# Minibinder mutations against a Scleractinia fibroblast growth factor

The target is fibroblast growth factor from Scleractinia.

Target sequence: MISCNKSLTSRWGFYLQIDEQGNVHGVREKDDYCVFEMKTTDFAKVTIRGLQSNAYFAMNDRGNLYTTDTQNPSCIWKEIHHTDGYNYYESDQHNGFFLALKRRGDPKNGRETALGQVSCAFLVTTITHNAT

Starting binder: DKLKFLQKILEMYIEFLELPEITEKQLKEAAKHLEQVREFFKKNSIDVDAVIKALKKYPSMSEKEREKAIQALQNLKDKLKQ

The predicted pose of the binder on its target:
């Protein structure tokens, strides 16, 4: 099994981050809190866990993007590969609610999101590790 | 960009097939998605029919069948590098 760590860069140019306190940010300078394990849980579905924070991105029924240290169904994202070269992450529990950052780097409420918005578009970069 | 999209799709299937256990429901869903993008692959001279056939075997895919499907997907990925 290969361990693959990822960073996610929003189309706005921010690195997606879960900080030490579990808060979601978009930041201009990548740090250790911008490194994620993206683990396949089912076909085209992933969890996204911050390696430093040990927290998962999650979405609730009010559209709040939050984090939790306990993996549960709210942490599952449908991974959508788009021909424009960006990935989109739709909450598995809450159709139409996407992982998103606003233009200034703050988290965007999932009720305000839709597939194809700049705010929902991410480039995913693999951070290479040698593992057995 | 379109080649990168196809590469990401093939990688997604490889990662899926590497799961420790795969249910009939998961195989059915994976086959459905590959059928939906079949023509896009075909337009880029990539034939995914053998992989679709392998994914449609029910109730489960044996370890040998998974390894064969992974190898077929890897070969298709290599074709996309031209």
């Amino acid at each position: 099994m290969i361990s693959c760590n990822k960073s996610l860069t929003s189309r706005w140019g921010f690195y997606l981050q879960i900080d030490e306190q579990g808060n979601v940010h978009g930041v201009r300078e990548k740090d250790d809190y911008c490194v994620f394990e993206m683990k396949t849980t089912d076909f085209a579905k992933v969890t996204i866990r911050g390696l430093q924070s040990n927290a998962y991105f999650a979405m609730n029924d009010r559209g709040n993007l939050y984090t939790t240290d306990t993996q549960n169904p709210s942490c599952i994202w449908k991974e959508i590969h788009h021909t424009d070269g960006y990935n989109y992450y739709e909450s598995d529990q809450h159709n139409g609610f996407f992982l998103a950052l606003k233009r200034r780097g703050d988290p965007k409420n999932g009720r305000e999101t839709a597939l194809g918005q700049v705010s929902c578009a991410f480039l995913v970069t693999t951070i290479t590790h040698n593992a057995t | 960009d379109k080649l990168k999209f196809l590469q990401k799709i093939l990688e997604m299937y490889i990662e899926f097939l590497e799961l420790p256990e795969i249910t009939e429901k998961q195989l059915k869903e994976a086959a459905k998605h590959l059928e939906q993008v079949r023509e896009f692959f075909k337009k880029n001279s990539i034939d995914v029919d053998a992989v679709i056939k392998a994914l449609k075997k029910y109730p489960s895919m044996s370890e040998k069948e998974r390894e064969k499907a992974i190898q077929a997907l890897q070969n298709l990925k290599d074709k996309l590098k031209q």

All structures and binding effects here are computed predictions, with no experimental measurements behind them.

## H33I

Q: What happens when isoleucine replaces H33 in the binder's helix 2?

A: Binding is predicted to suffer relative to the parent, the best design so far. Histidine rests against target F43, whereas the candidate cannot be placed reliably. A branched side chain may be a poor substitute for contact between rings.

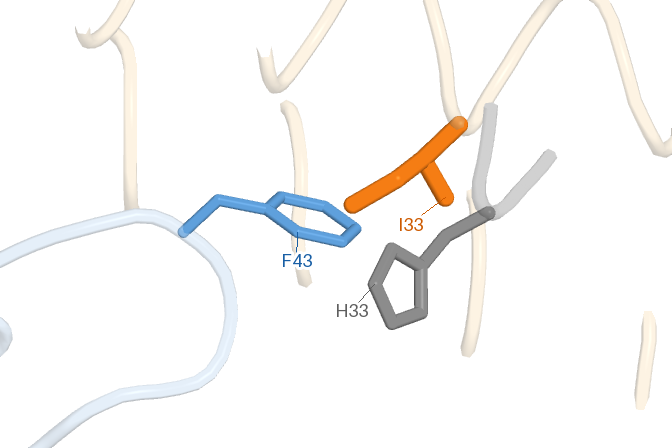
H33I beside target F43, with the old side chain gray, the new one orange and target residues blue. Only one of the repeated predictions is pictured each time, with dashes for its possible hydrogen bonds; the text goes by what most predictions agree on, which may be fewer bonds.

## H33L

Q: How does leucine fare at the same position?

A: It is also expected to hurt binding, and its binding geometry is uncertain. Hydrophobicity alone seems insufficient beside target F43, so H33 stays.

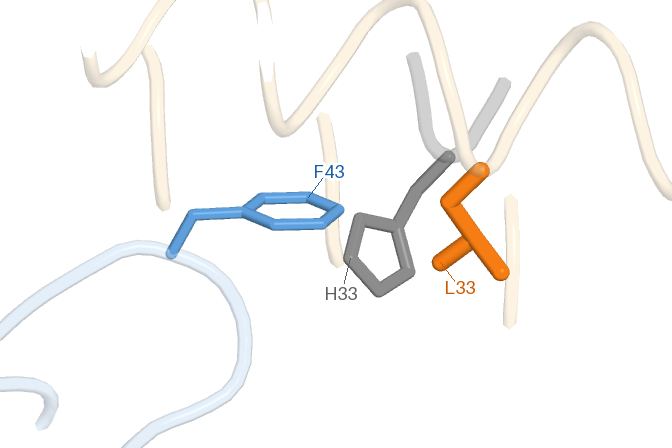
H33L beside target F43.

## K8V

Q: What if K8 in helix 1 becomes valine?

A: The result is a predicted loss. Lysine lies against target H81 and hydrogen-bonds to target N87. No dependable complex emerges with valine, which probably lacks the reach and has no side-chain donor. K8 remains.

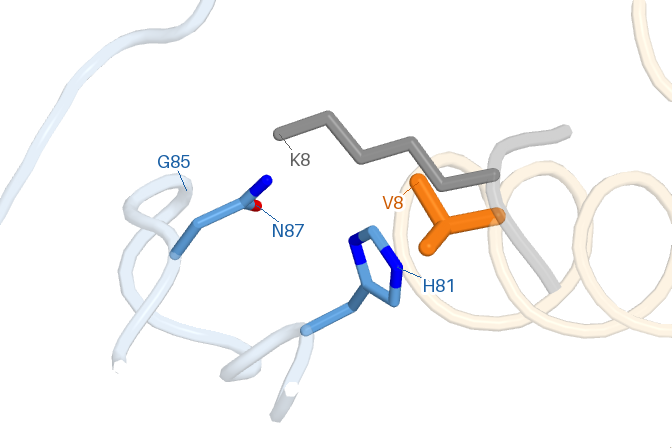
K8V with target H81, G85 and N87.

## Q26L

Q: How does leucine compare with Q26 in helix 2?

A: It is predicted to impair binding and is dropped. Glutamine touches and hydrogen-bonds to target D42. The candidate's placement is unresolved, but a nonpolar group may suit that acidic neighbour poorly.

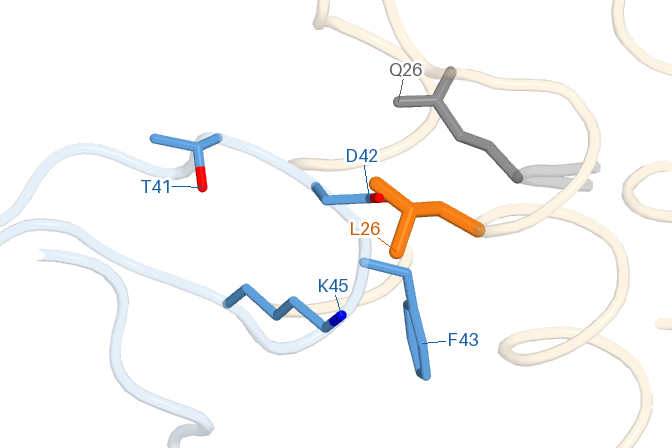
Q26L overlaid on the parent's pose, with target T41, D42, F43 and K45.

## H33S

Q: What does a small, polar serine do at binder position 33?

A: It brings a predicted loss, with no trustworthy binding arrangement. Since isoleucine, leucine and serine all fall short, histidine's flat ring may be what suits target F43. The starting binder remains the parent.

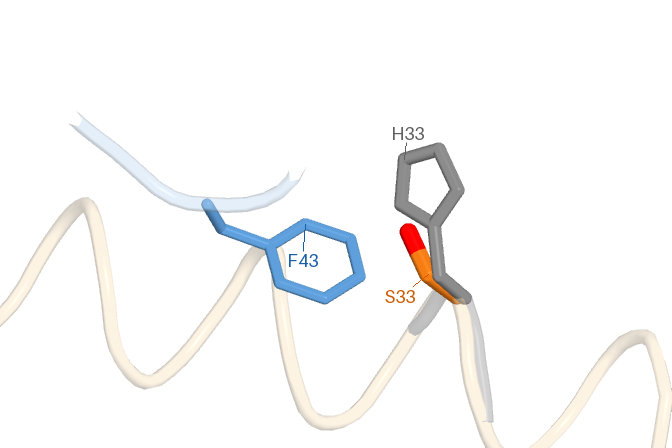
H33S overlaid on the parent's pose, beside target F43.

## E29R

Q: What follows from reversing the charge of E29 in helix 2?

A: Arginine is predicted to improve binding and is carried forward. Glutamate only grazes target F43. Arginine lies against it, hydrogen-bonds to its backbone and forms a salt bridge with target D42. These additions apparently outweigh the nearby positive charge of target K45.

Elsewhere, binder L19 meets target T40, and binder E15 approaches the similarly charged target E79. Binder K8 loses its bond to target N87, and binder F40 leaves target T83.

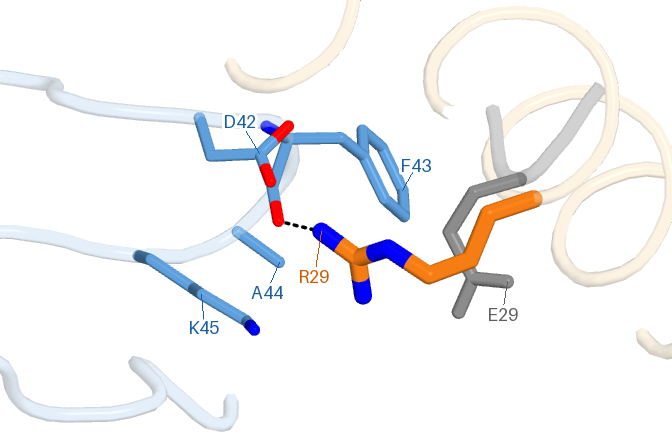
E29R with target D42, F43, A44 and K45.

## F16L

Q: What happens when F16 in helix 1 becomes leucine?

A: A large loss is predicted, so F16 stays. Phenylalanine sits against target F43, while the candidate has no reliable fit. Leucine probably cannot reproduce the ring's broad packing surface.

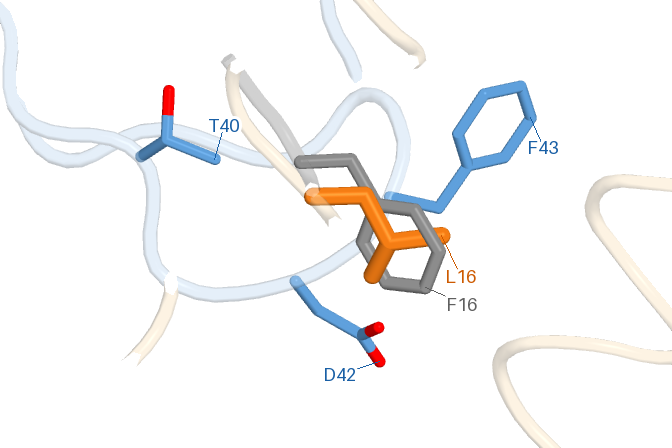
F16L with target T40, D42 and F43.

## F5M

Q: How does methionine fare in place of F5, early in helix 1?

A: It is expected to hurt binding. Phenylalanine spans target H81, H82 and T83, but methionine reaches only H81. The reduced coverage likely outweighs any relief as binder E15 separates from target E79. The parent keeps F5.

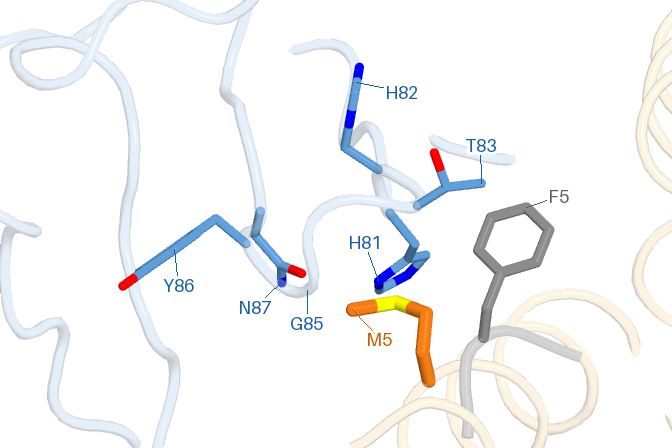
F5M with nearby target residues, including H81, H82 and T83.

## Y13A

Q: What if Y13 in helix 1 is shortened to alanine?

A: This yields a predicted gain and a new parent. Tyrosine presses against target F43, which alanine hardly reaches. However, binder K8 regains its hydrogen bond to target N87, and binder E15 moves from target E79 to touch and hydrogen-bond to target T40. Target D42 loses its contact with binder L19 and its hydrogen bond with binder Q26. Removing bulk may let the helix settle more favorably overall.

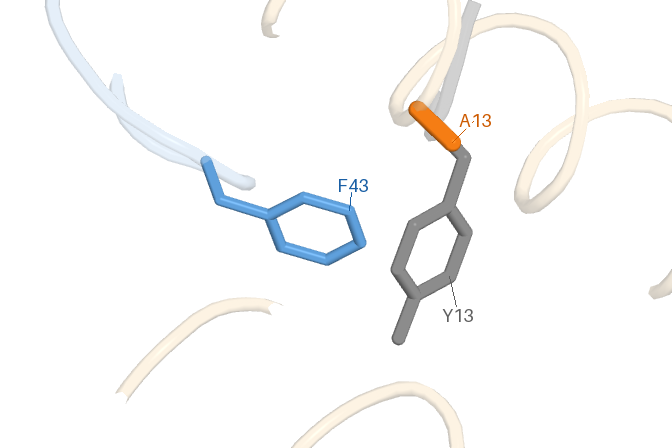
Y13A beside target F43.

## M12L+A30E

Q: What comes of pairing leucine at 12 in helix 1 with glutamate at 30 in helix 2?

A: The pair is predicted to impair binding severely and is discarded. In the parent, both positions touch target F43, and M12 also meets target A44 and H81. The candidate's contacts are uncertain. Branching at 12 or charge beside the target's ring could be responsible, but the effects cannot be separated.

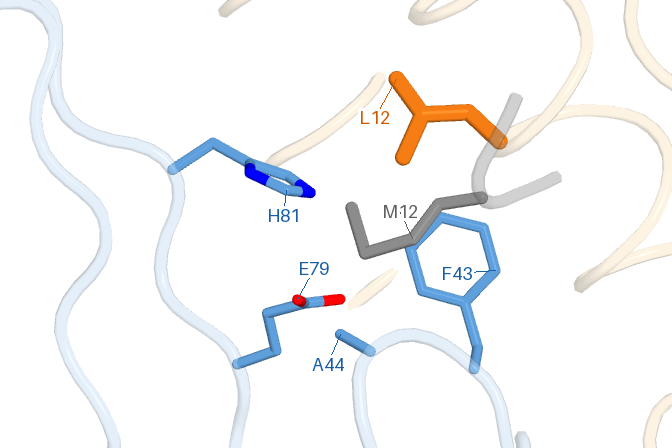
M12L overlaid on the parent's pose, with target F43, A44, E79 and H81.

## M12Q

Q: What does glutamine alone do at binder position 12?

A: It is expected to help binding and joins the parent. Glutamine preserves methionine's packing against target F43, A44 and H81, while adding hydrogen bonds to target H81 and to both the side chain and backbone of target E79. Its similar length and amide tip seem well matched to this partly polar site.

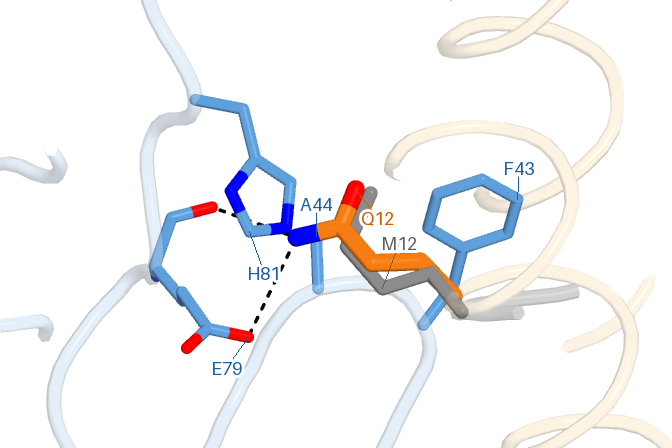
M12Q with target F43, A44, E79 and H81.

## F5Y+L19Y

Q: What if tyrosines replace both F5 in helix 1 and L19 in the following loop?

A: Predicted binding falls sharply, and neither is kept. Binder F5 covers target H81, H82 and T83, and binder L19 touches target T40. The larger side chains might crowd these sites, but without a credible complex the cause stays open.

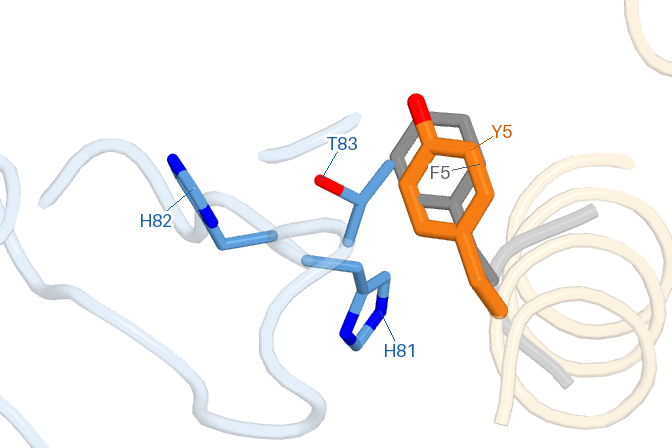
F5Y from the paired candidate, with target H81, H82 and T83.

## Q12Y+F16I

Q: How does helix 1 respond to tyrosine at 12 and isoleucine at 16?

A: The candidate shows a large predicted loss and cannot be positioned with confidence. It gives up the amide that bonds to target E79 and H81, along with the ring lying against target D42 and F43. Either mutation could be costly, and the parent stands.

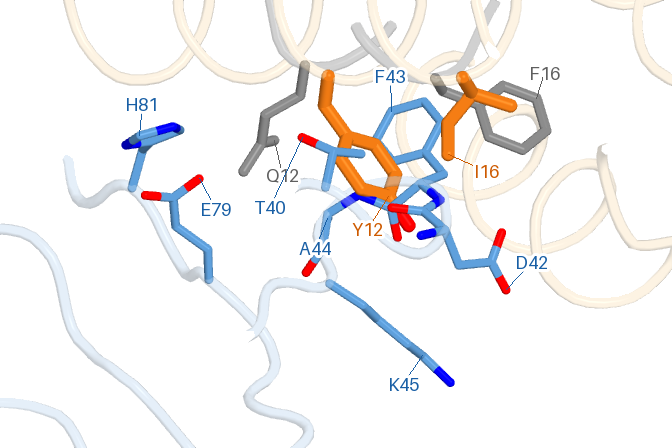
Q12Y+F16I overlaid on the parent's pose, with target residues including D42, F43, E79 and H81.

## E15R+D47N

Q: What happens with arginine at 15 in helix 1 and asparagine at 47 in a binder loop?

A: Together they are predicted to improve binding, and both carry forward. Arginine retains glutamate's packing and hydrogen bond with target T40 and adds a salt bridge to target E79. Position 47 has no lasting target contact before or after. The bridge is a plausible explanation, although neither mutation is tested alone.

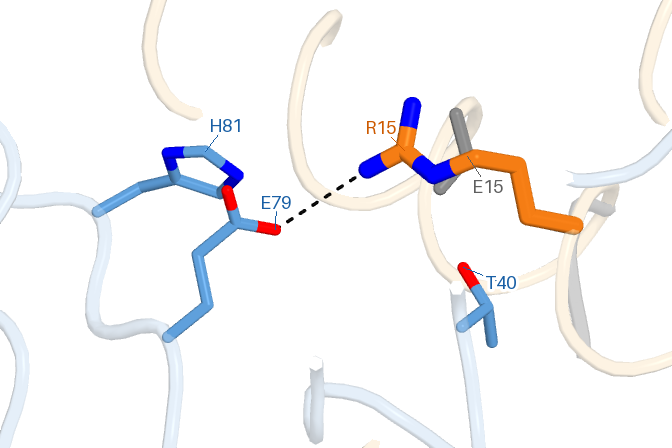
E15R with target T40, E79 and H81.

## E63K

Q: What does reversing the charge of E63 in helix 4 do?

A: Predicted binding is essentially unchanged. Neither glutamate nor lysine consistently meets the target, and the parent retains E63.

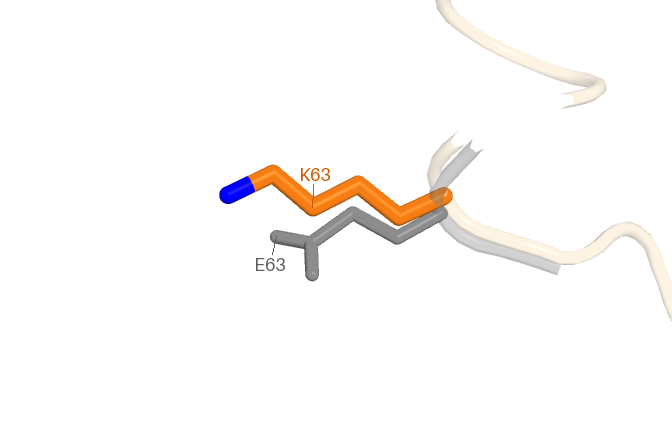
E63K, with no target residue close enough to show.

## F5Y

Q: How does tyrosine at binder position 5 fare on its own?

A: The predicted effect is neutral, so F5 stays. Both rings cover target H81, H82 and T83, suggesting that the hydroxyl adds little. This points toward L19Y or the combination in the earlier paired loss, though the parent has since changed.

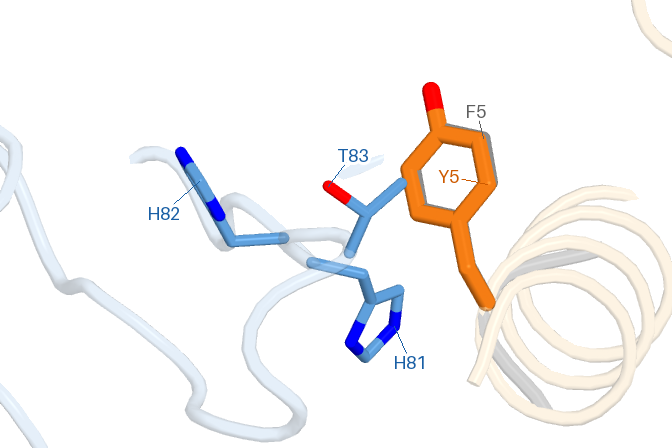
F5Y with target H81, H82 and T83.

## L3R

Q: What if L3 in helix 1 becomes arginine?

A: Binding is expected to stay about the same. Neither side chain steadily engages the target, and the mutation is not adopted.

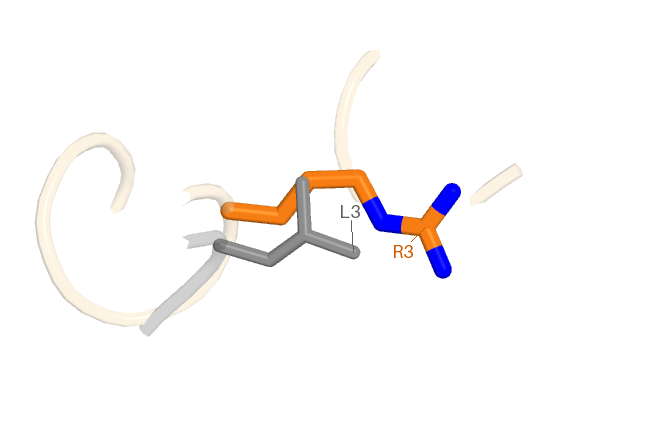
L3R, with no target residue near enough to draw.

## Y58N

Q: What follows when asparagine replaces Y58 in a binder loop?

A: It is expected to hurt binding greatly, so Y58 stays. Neither residue has a persistent target contact. Binder R29 gains packing against target F43, while binder A13 loses it and binder F5 leaves target H82. These shifts do not clearly explain so large a loss; tyrosine may support the binder's own fold.

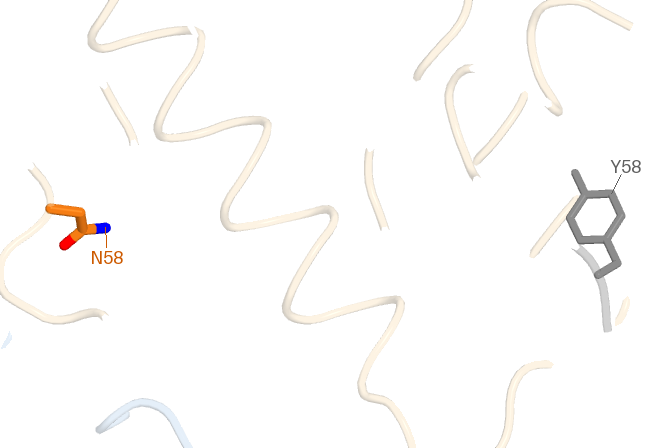
Y58N with the parent overlaid on the new pose and no target residue close enough to show.

## E29R+Y13A+M12Q+E15R+D47N

The best design carries these five mutations and is predicted to bind far better than the starting binder, in a confidently modelled complex.

Final binder: DKLKFLQKILEQAIRFLELPEITEKQLKRAAKHLEQVREFFKKNSINVDAVIKALKKYPSMSEKEREKAIQALQNLKDKLKQ

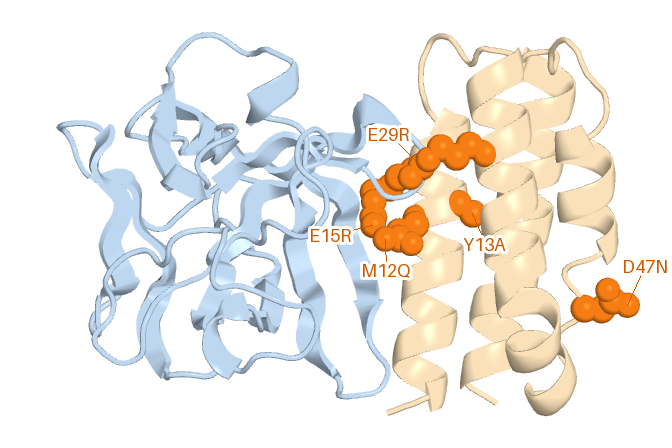
The final complex, with the target pale blue, the binder pale orange and mutated side chains as orange spheres.

## What this target wants from a binder

The predictions favor surrounding target F43 with binder helices 1 and 2, using rings at F16 and H33 and small residues at A13 and, less certainly, A30. An aromatic at binder position 5, either phenylalanine or tyrosine, covers target H81 through T83.

Around this packing, they favor long polar side chains. Binder Q12 bonds to target E79 and H81, binder K8 reaches target N87, and binder Q26 lies against target D42. Arginines at binder positions 29 and 15 pair with target D42 and E79 respectively, though R15 is assessed only alongside D47N.

The predictions argue against removing the rings at binder positions 5, 16, 33 and 58, although the last lies outside the interface, and against nonpolar replacements at 8 and 26. They also disfavor M12L+A30E, F5Y+L19Y and Q12Y+F16I as pairs. Adding positive charge at binder positions 3 or 63, away from the target, offers no predicted benefit.